The target is a HicB-like antitoxin domain-containing protein from Bryobacterales, and the sequence used here may be just one domain of it. The binder is a 77-residue minibinder.

Target sequence: MEYFAKFEPDPDSGFVIEFPDFGWGVSQGDDEEDGRRMATDLLTTMVQEHIRTGKELPNPGKFRGPKYRLIRLPAIQGMKAELYLALRRSGMTKAQLARRIGISKDEVDRVLDLSRHTRVERLEAAFAALGKQITIAIQDAA

Starting binder: MATREELQERLQSAVRELLRKGKTKELAAILESLEPELPGDGPRYRVVAIDRRGGVFEVRAPSAEAAERVIAELEAA

Modelled complex:
């Protein structure tokens, strides 16, 4: 789960950060490293709010230029967001998903909550109930 | 449509400029002066800002008229 962030330089040697695909969040960072951390926090906040309110996630746009950085959710949060998309596409309710996995609806809410811990086995079971399988790819760091 | 999206973009821009200018105290003061909103399905217009210190600000407006008033206050700051 990844989106382009726009990093606009500000007068204090930092950045103002926005996600063009969302259009409702703004953050600041002090330098490139802090800016990427702040962008990740902002992205997590916006995605979590869409999940909490049952709203569609925007399709990721393509943005080019030195102002744009690709920001990826951390692996577990990204899997939860992908599970949310799979659940929406399926038309299944949270209650139906809960019954298929053998857990409560409240536990499904926790699985979909980006701020809560979830065992990978639970995520695998939730995807399997939707006819999906998690595959893993490891790439060299840049 | 275009009007809703244009007002949302204007609200976003007003908040962005206050952050860029380091005017988060002014932002906080404006937010504290706004009338509390009744619970509902959520605001029609919203901006969440996270400043360089990790402070979180939520700007909300339930209608186009409210959004225009909030934008005017933010732009005047």

The site centers on the target's strand from G25 to Q28 and the loop residue W24 just before it. Nearby are strand residues D10, V16 and E18, and a helical face bearing M38, L42 and E49. The binder pairs its first strand with the target's and lays its first helix alongside.

All structures and outcomes here are computed, with no experimental confirmation. Each mutant is compared with the parent sequence, meaning the best design up to that point.

## Positions 47 and 51

Q: The first mutant changes V to D at position 47 and D to L at position 51, both in the binder's first strand. V47 only grazes target W24 and V26, and D51 grazes target Q28 and M38. Is binding predicted to stay unchanged?

A: No, predicted binding drops sharply, and the mutant has no reliable pose. Aspartate is a poor strand former and might unsettle the pairing strand, but neither mutation is tested alone.

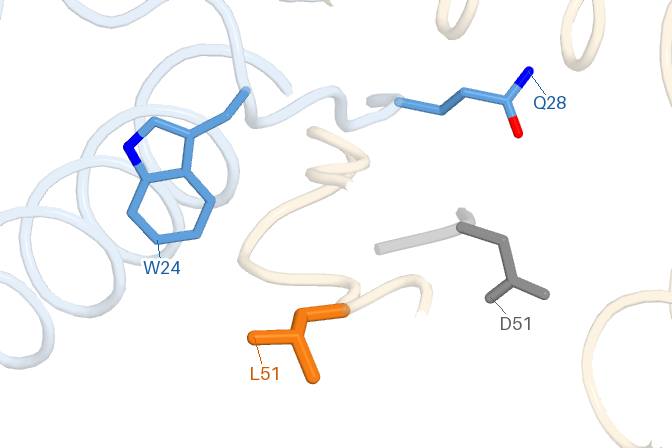
D to L at position 51, overlaid on the earlier pose near target W24 and Q28, with the old side chain gray, the new one orange and target residues blue. Throughout, dashed lines are the polar contacts of just the one model drawn; only those that persist from model to model count as bonds in the text.

## Positions 42 and 46

Q: Binder G42, in a loop, has no lasting target contact. Binder R46, in the first strand, rests against target W24 and E49 and forms a salt bridge with E49, but lies near the target's positive R52. Would G to N at position 42 with R to Q at position 46 be a predicted step backward?

A: No, a predicted step forward, and this mutant becomes the parent sequence. Q46 stays against W24 and hydrogen bonds to target K55, while N42 brushes target T53 and K55. Elsewhere, binder V48 and I50 gain packing with target T45 and D41, and binder R20 trades a hydrogen bond to target P9 for a salt bridge with target D10. A neutral glutamine may help by easing repulsion from target R52, though the two mutations cannot be credited separately.

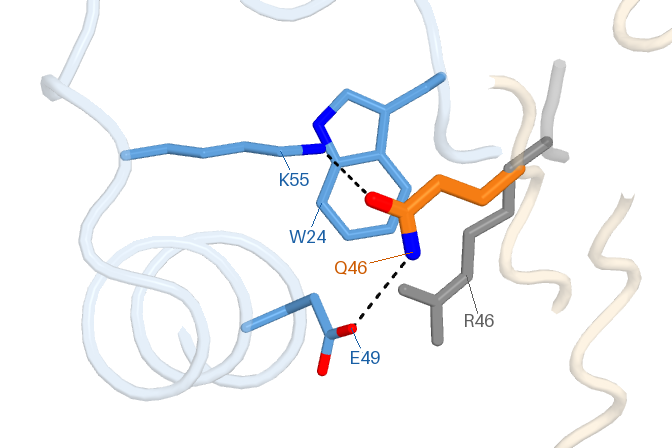
R to Q at position 46, with target W24, E49 and K55.

## Positions 20 and 43

Q: Binder R20, on the first helix, pairs with target D10 and leans on V16, while the binder's loop residue P43 just reaches target K55. With R to E at position 20 and P to E at position 43, is the mutant predicted to be a stronger binder?

A: No, it is a weaker binder in the prediction. E20 keeps the V16 contact but loses the salt bridge, and E43 sits close to the target's negative E49. Adding acids beside an already acidic surface is a plausible cause, and either mutation could contribute.

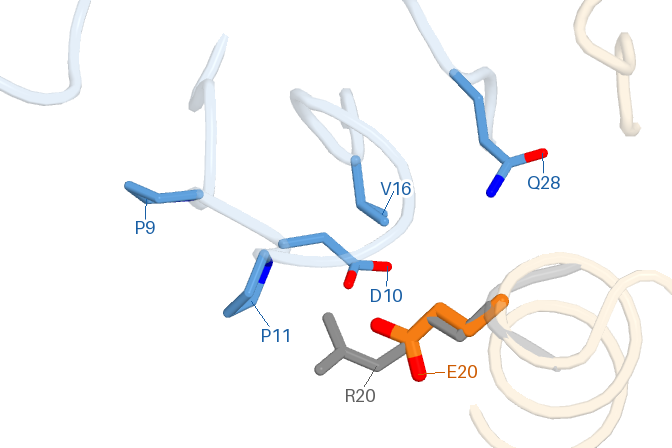
R to E at position 20, with target D10, V16 and Q28.

## Position 16

Q: Binder R16, on the first helix, lies across target V16, E18 and V26 and forms a salt bridge with E18. Evaluate R to F at position 16: is the predicted binder better, worse or equivalent?

A: Much worse, with no dependable pose predicted. Arginine offers both a hydrocarbon stem for the valines and a charged tip for the glutamate. A rigid phenyl ring cannot supply the charge and may fit poorly too.

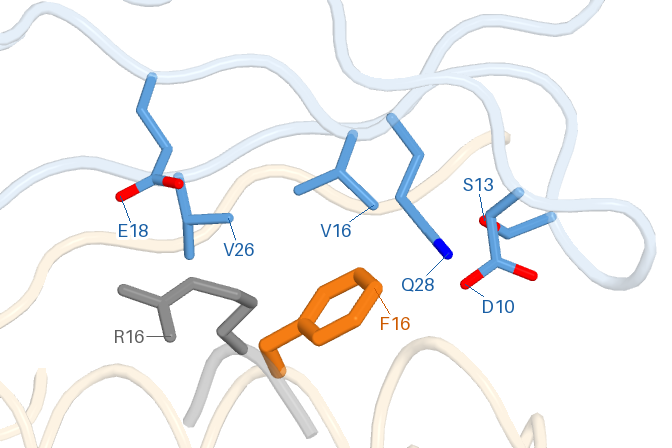
R to F at position 16, with target V16, E18 and V26.

## Position 20

Q: In the parent sequence, R20 still contacts target D10 and V16. Does R to K at position 20 leave predicted binding unchanged?

A: Yes, essentially unchanged, so the parent sequence stays. K20 packs against V16 without the bridge to D10, which suggests that this bridge contributes little.

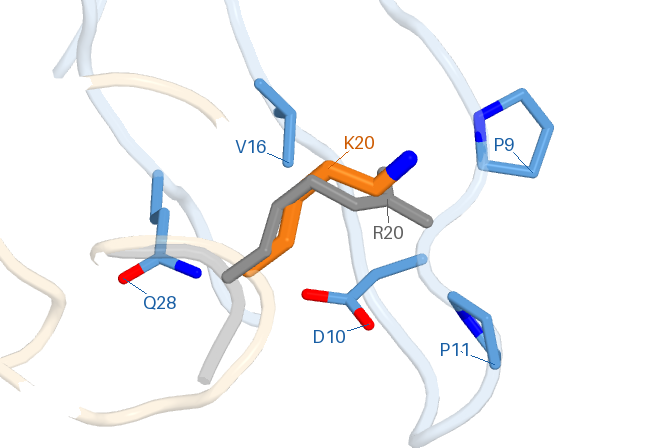
R to K at position 20, with target D10 and V16.

## Position 41

Q: The binder's loop residue D41 holds target R52 through a salt bridge and a backbone hydrogen bond. Would D to E at position 41 be expected to set this binder back?

A: No, the prediction is more like standing still. E41 makes no persistent target contact, so this loop's hold on R52 appears dispensable.

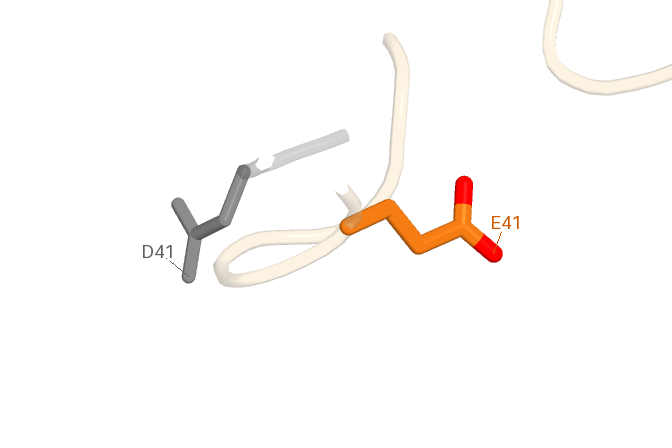
D to E at position 41, with the old binder overlaid on the new pose and no target residue near enough to draw.

## Positions 19 and 20

Q: Binder L19, on the first helix, covers target V26, S27 and Q28 and makes a backbone hydrogen bond with Q28. Its neighbor R20 meets target D10 and V16. Does L to V at position 19 with R to F at position 20 give a stronger predicted binder?

A: No, a weaker one is predicted. V19 keeps the hydrogen bond but no longer packs against S27, and F20 rests on target D10, P11 and V16. Binder R16 loses its packing with target V16 and V26, and binder I50 with target D41. The shorter valine or the bulky ring may disturb the helix's fit, but this pair cannot show which.

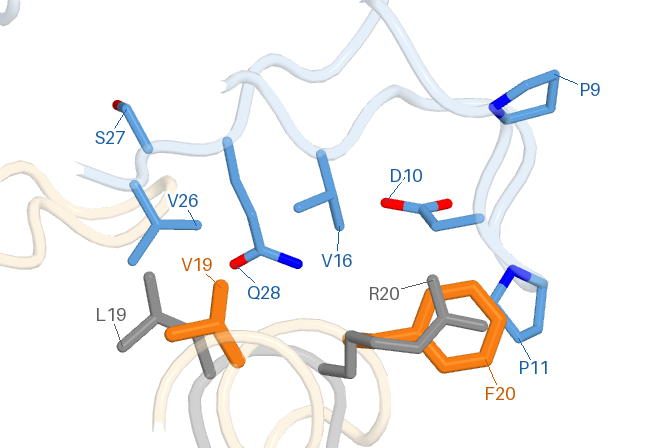
L to V at position 19 and R to F at position 20, with target D10, P11, V16, V26, S27 and Q28.

## Position 12

Q: Binder Q12, on the first helix, touches target W24 and hydrogen bonds to E18 and the backbone of G25. How does Q to L at position 12 come out in the prediction: better, worse or equivalent?

A: A better predicted binder, and the new parent sequence. L12 gives up those hydrogen bonds and nestles against target G23, W24 and V26. Binder V48 loses its contact with target T45, and binder I50 a hydrogen bond to target S27. Burying the hydrophobic patch of W24 and V26 probably outweighs these losses.

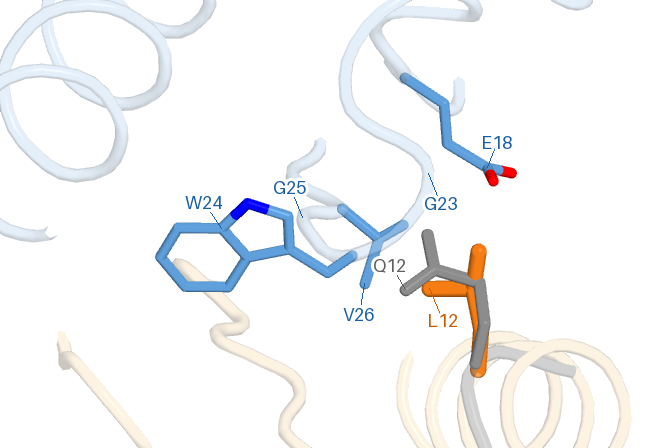
Q to L at position 12, with target E18, G23, W24, G25 and V26.

## Positions 2 and 70

Q: Binder A2, near the chain's start, and V70, in the third helix, have no regular contact with the target. Do A to P at position 2 and V to A at position 70 leave computed binding unchanged?

A: Yes, about unchanged. Neither new residue engages the target, which probably explains the tolerance.

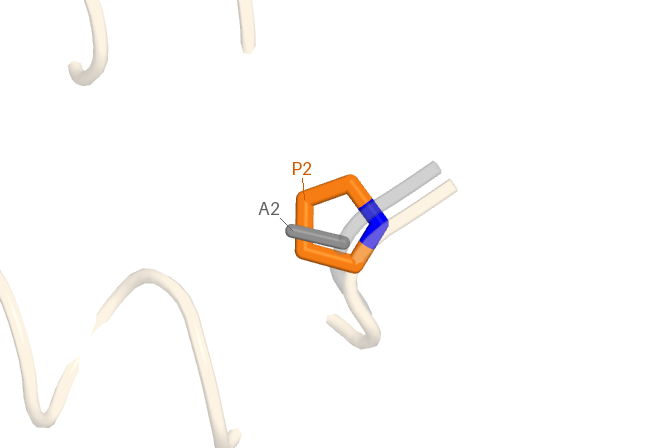
A to P at position 2, with no target residue near enough to draw.

## Position 20

Q: In the current parent sequence, R20 only skims target E8, D10, V16 and Q28. Would R to I at position 20 be a predicted step backward?

A: No, predicted binding holds about level. I20 packs against V16. As with lysine, the result suggests that this position does not depend on a salt bridge.

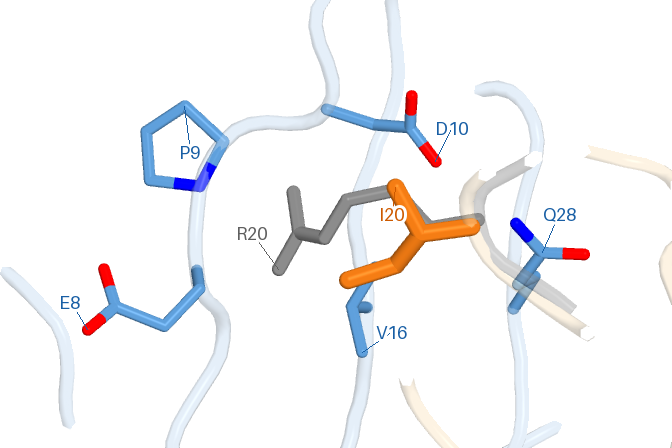
R to I at position 20, with target E8, D10, V16 and Q28.

## Positions 32 and 40

Q: Binder E32, in the second helix, stays clear of the target, and the binder's loop residue G40 grazes target R52. With E to D at position 32 and G to R at position 40, is the mutant expected to bind more strongly?

A: No, it is predicted to bind about as well. D32 stays clear too, and R40 only brushes target R52. Binder V48 regains target T45, while binder D41 loses its backbone hydrogen bond to target R52, with little apparent net effect.

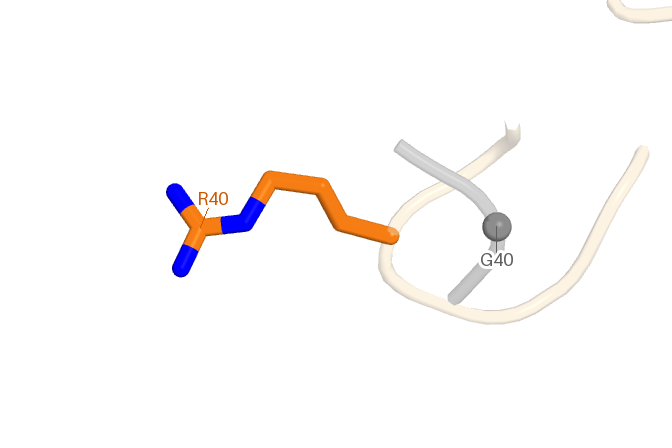
G to R at position 40, with no target residue near enough to draw.

## Position 40

Q: The parent sequence retains G40 and its slight contact with target R52. Evaluate G to R at position 40 alone: is the predicted binder better, worse or equivalent?

A: Equivalent in the prediction. R40 takes over from binder D41 in making a backbone hydrogen bond to target R52, and binder V48 again meets target T45. Trading one backbone bond for another may explain why little changes.

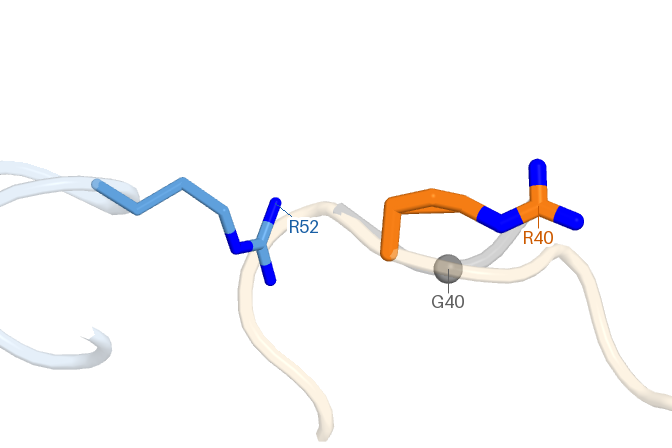
G to R at position 40, with target R52.

## Position 19

Q: Binder L19 still lies over target V26, S27 and Q28, with a backbone hydrogen bond to Q28. Does L to S at position 19 leave modelled binding unchanged?

A: No, modelled binding falls steeply. S19 keeps the hydrogen bond but loses all the packing. Binder I50 loses its backbone pairing with target Q28, and binder R52 its bond to target S13. New links from binder D41 to target R52 and binder I50 to target S27 do not compensate. Leucine's hydrophobic bulk likely seats both helix and strand, which also fits the decline of the mutant carrying valine here.

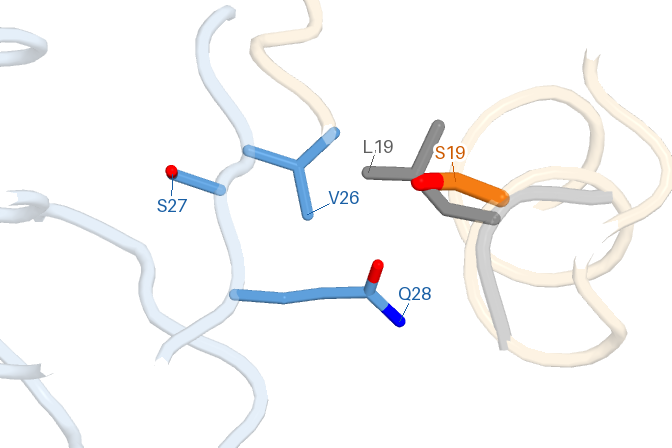
L to S at position 19, with target V26, S27 and Q28.

## Positions 35 and 55

Q: Binder E35, in a loop, and G55, in the second strand, make no lasting target contacts. Would E to P at position 35 with G to Q at position 55 be a predicted setback?

A: No, the prediction hardly moves. Both new residues remain off the interface, and the binder seems to accommodate them.

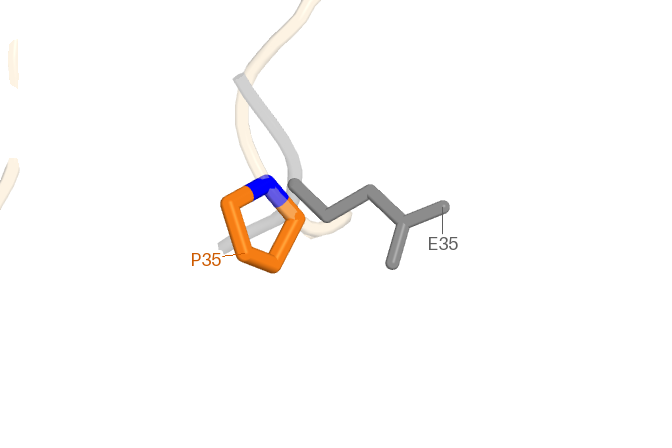
E to P at position 35, with no target residue near enough to draw.

## Position 39

Q: The binder's loop residue P39 has no consistent target contact. Is the mutant with P to A at position 39 a stronger predicted binder?

A: No, it is expected to bind about as well. A39 does not engage the target either. Binder R16 loses some packing with target E18, at no evident cost.

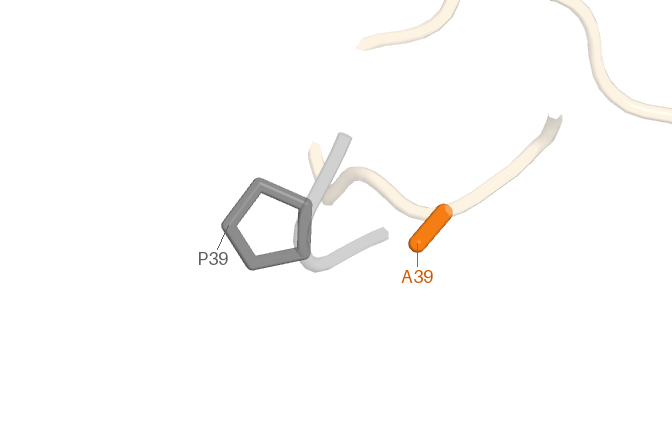
P to A at position 39, with the old binder overlaid on the new pose and no target residue near enough to draw.

## Position 4

Q: Binder R4 sits early in the first helix, without a stable target contact. Evaluate R to D at position 4: is the computed binder better, worse or equivalent?

A: Equivalent as computed. D4 also stays off the target, so the reversed charge probably has nothing there to act on.

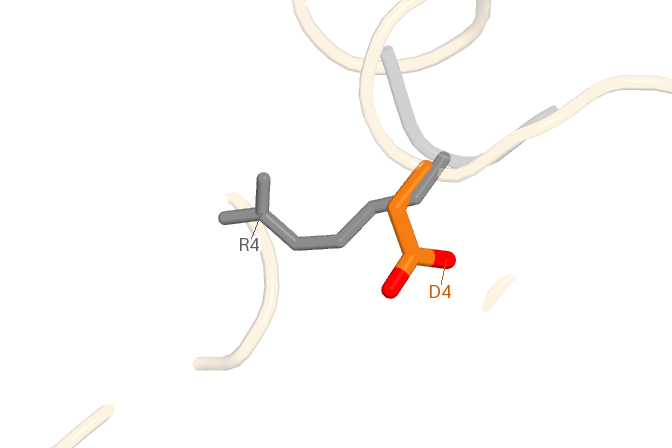
R to D at position 4, with no target residue near enough to draw.

## Position 45

Q: Binder Y45 belongs to the first strand but makes no steady contact with the target. Does Y to F at position 45 leave predicted binding unchanged?

A: Yes, about unchanged. F45 gains no contact, and the lost hydroxyl appears unimportant to the interface.

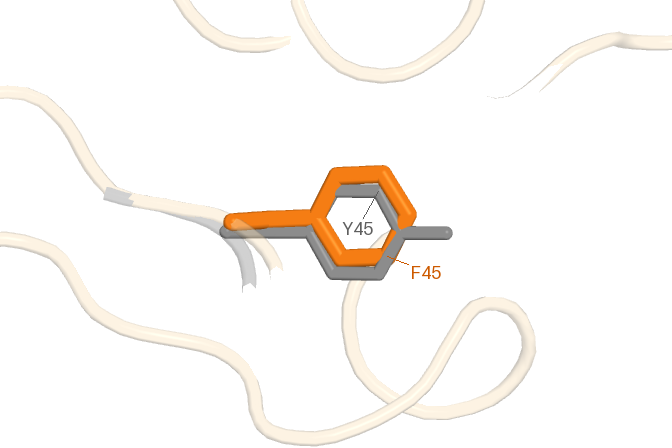
Y to F at position 45, with no target residue near enough to draw.

## The final design and what the target wants

The best design carries Q to L at position 12, G to N at position 42 and R to Q at position 46. It is predicted to bind far better than the starting binder, with a confidently modelled interface.

Final binder: MATREELQERLLSAVRELLRKGKTKELAAILESLEPELPGDNPRYQVVAIDRRGGVFEVRAPSAEAAERVIAELEAA

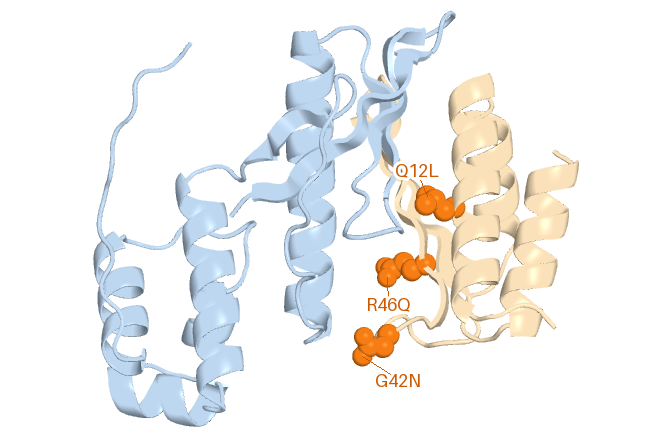
The whole final complex, with the target pale blue, the binder pale orange and the side chains that differ from the start as orange spheres.

The predictions favor a binder that extends the target's sheet and covers it with a helix. Binder V48 and I50 pair their backbones with target W24, V26 and Q28, while their hydrophobic side chains meet W24 and the target helix around M38 and L42. Binder R52 adds a salt bridge to target D30. These three binder positions are never mutated, so their role is inferred from contacts alone.

On the helix, the predictions favor leucine at position 12 against target W24 and V26, arginine at 16 reaching target E18, and leucine at 19 over target V26 to Q28. Neutral Q46, between target W24 and E49, is favored together with N42. Position 20 tolerates arginine, lysine or isoleucine, and the mutations tried away from the interface make little difference.

The predictions argue most clearly against phenylalanine at 16 and serine at 19. They also disfavor three pairs whose members are not separated: D47 with L51 in the pairing strand, V19 with F20 on the helix, and E20 with E43 near the target's acidic residues.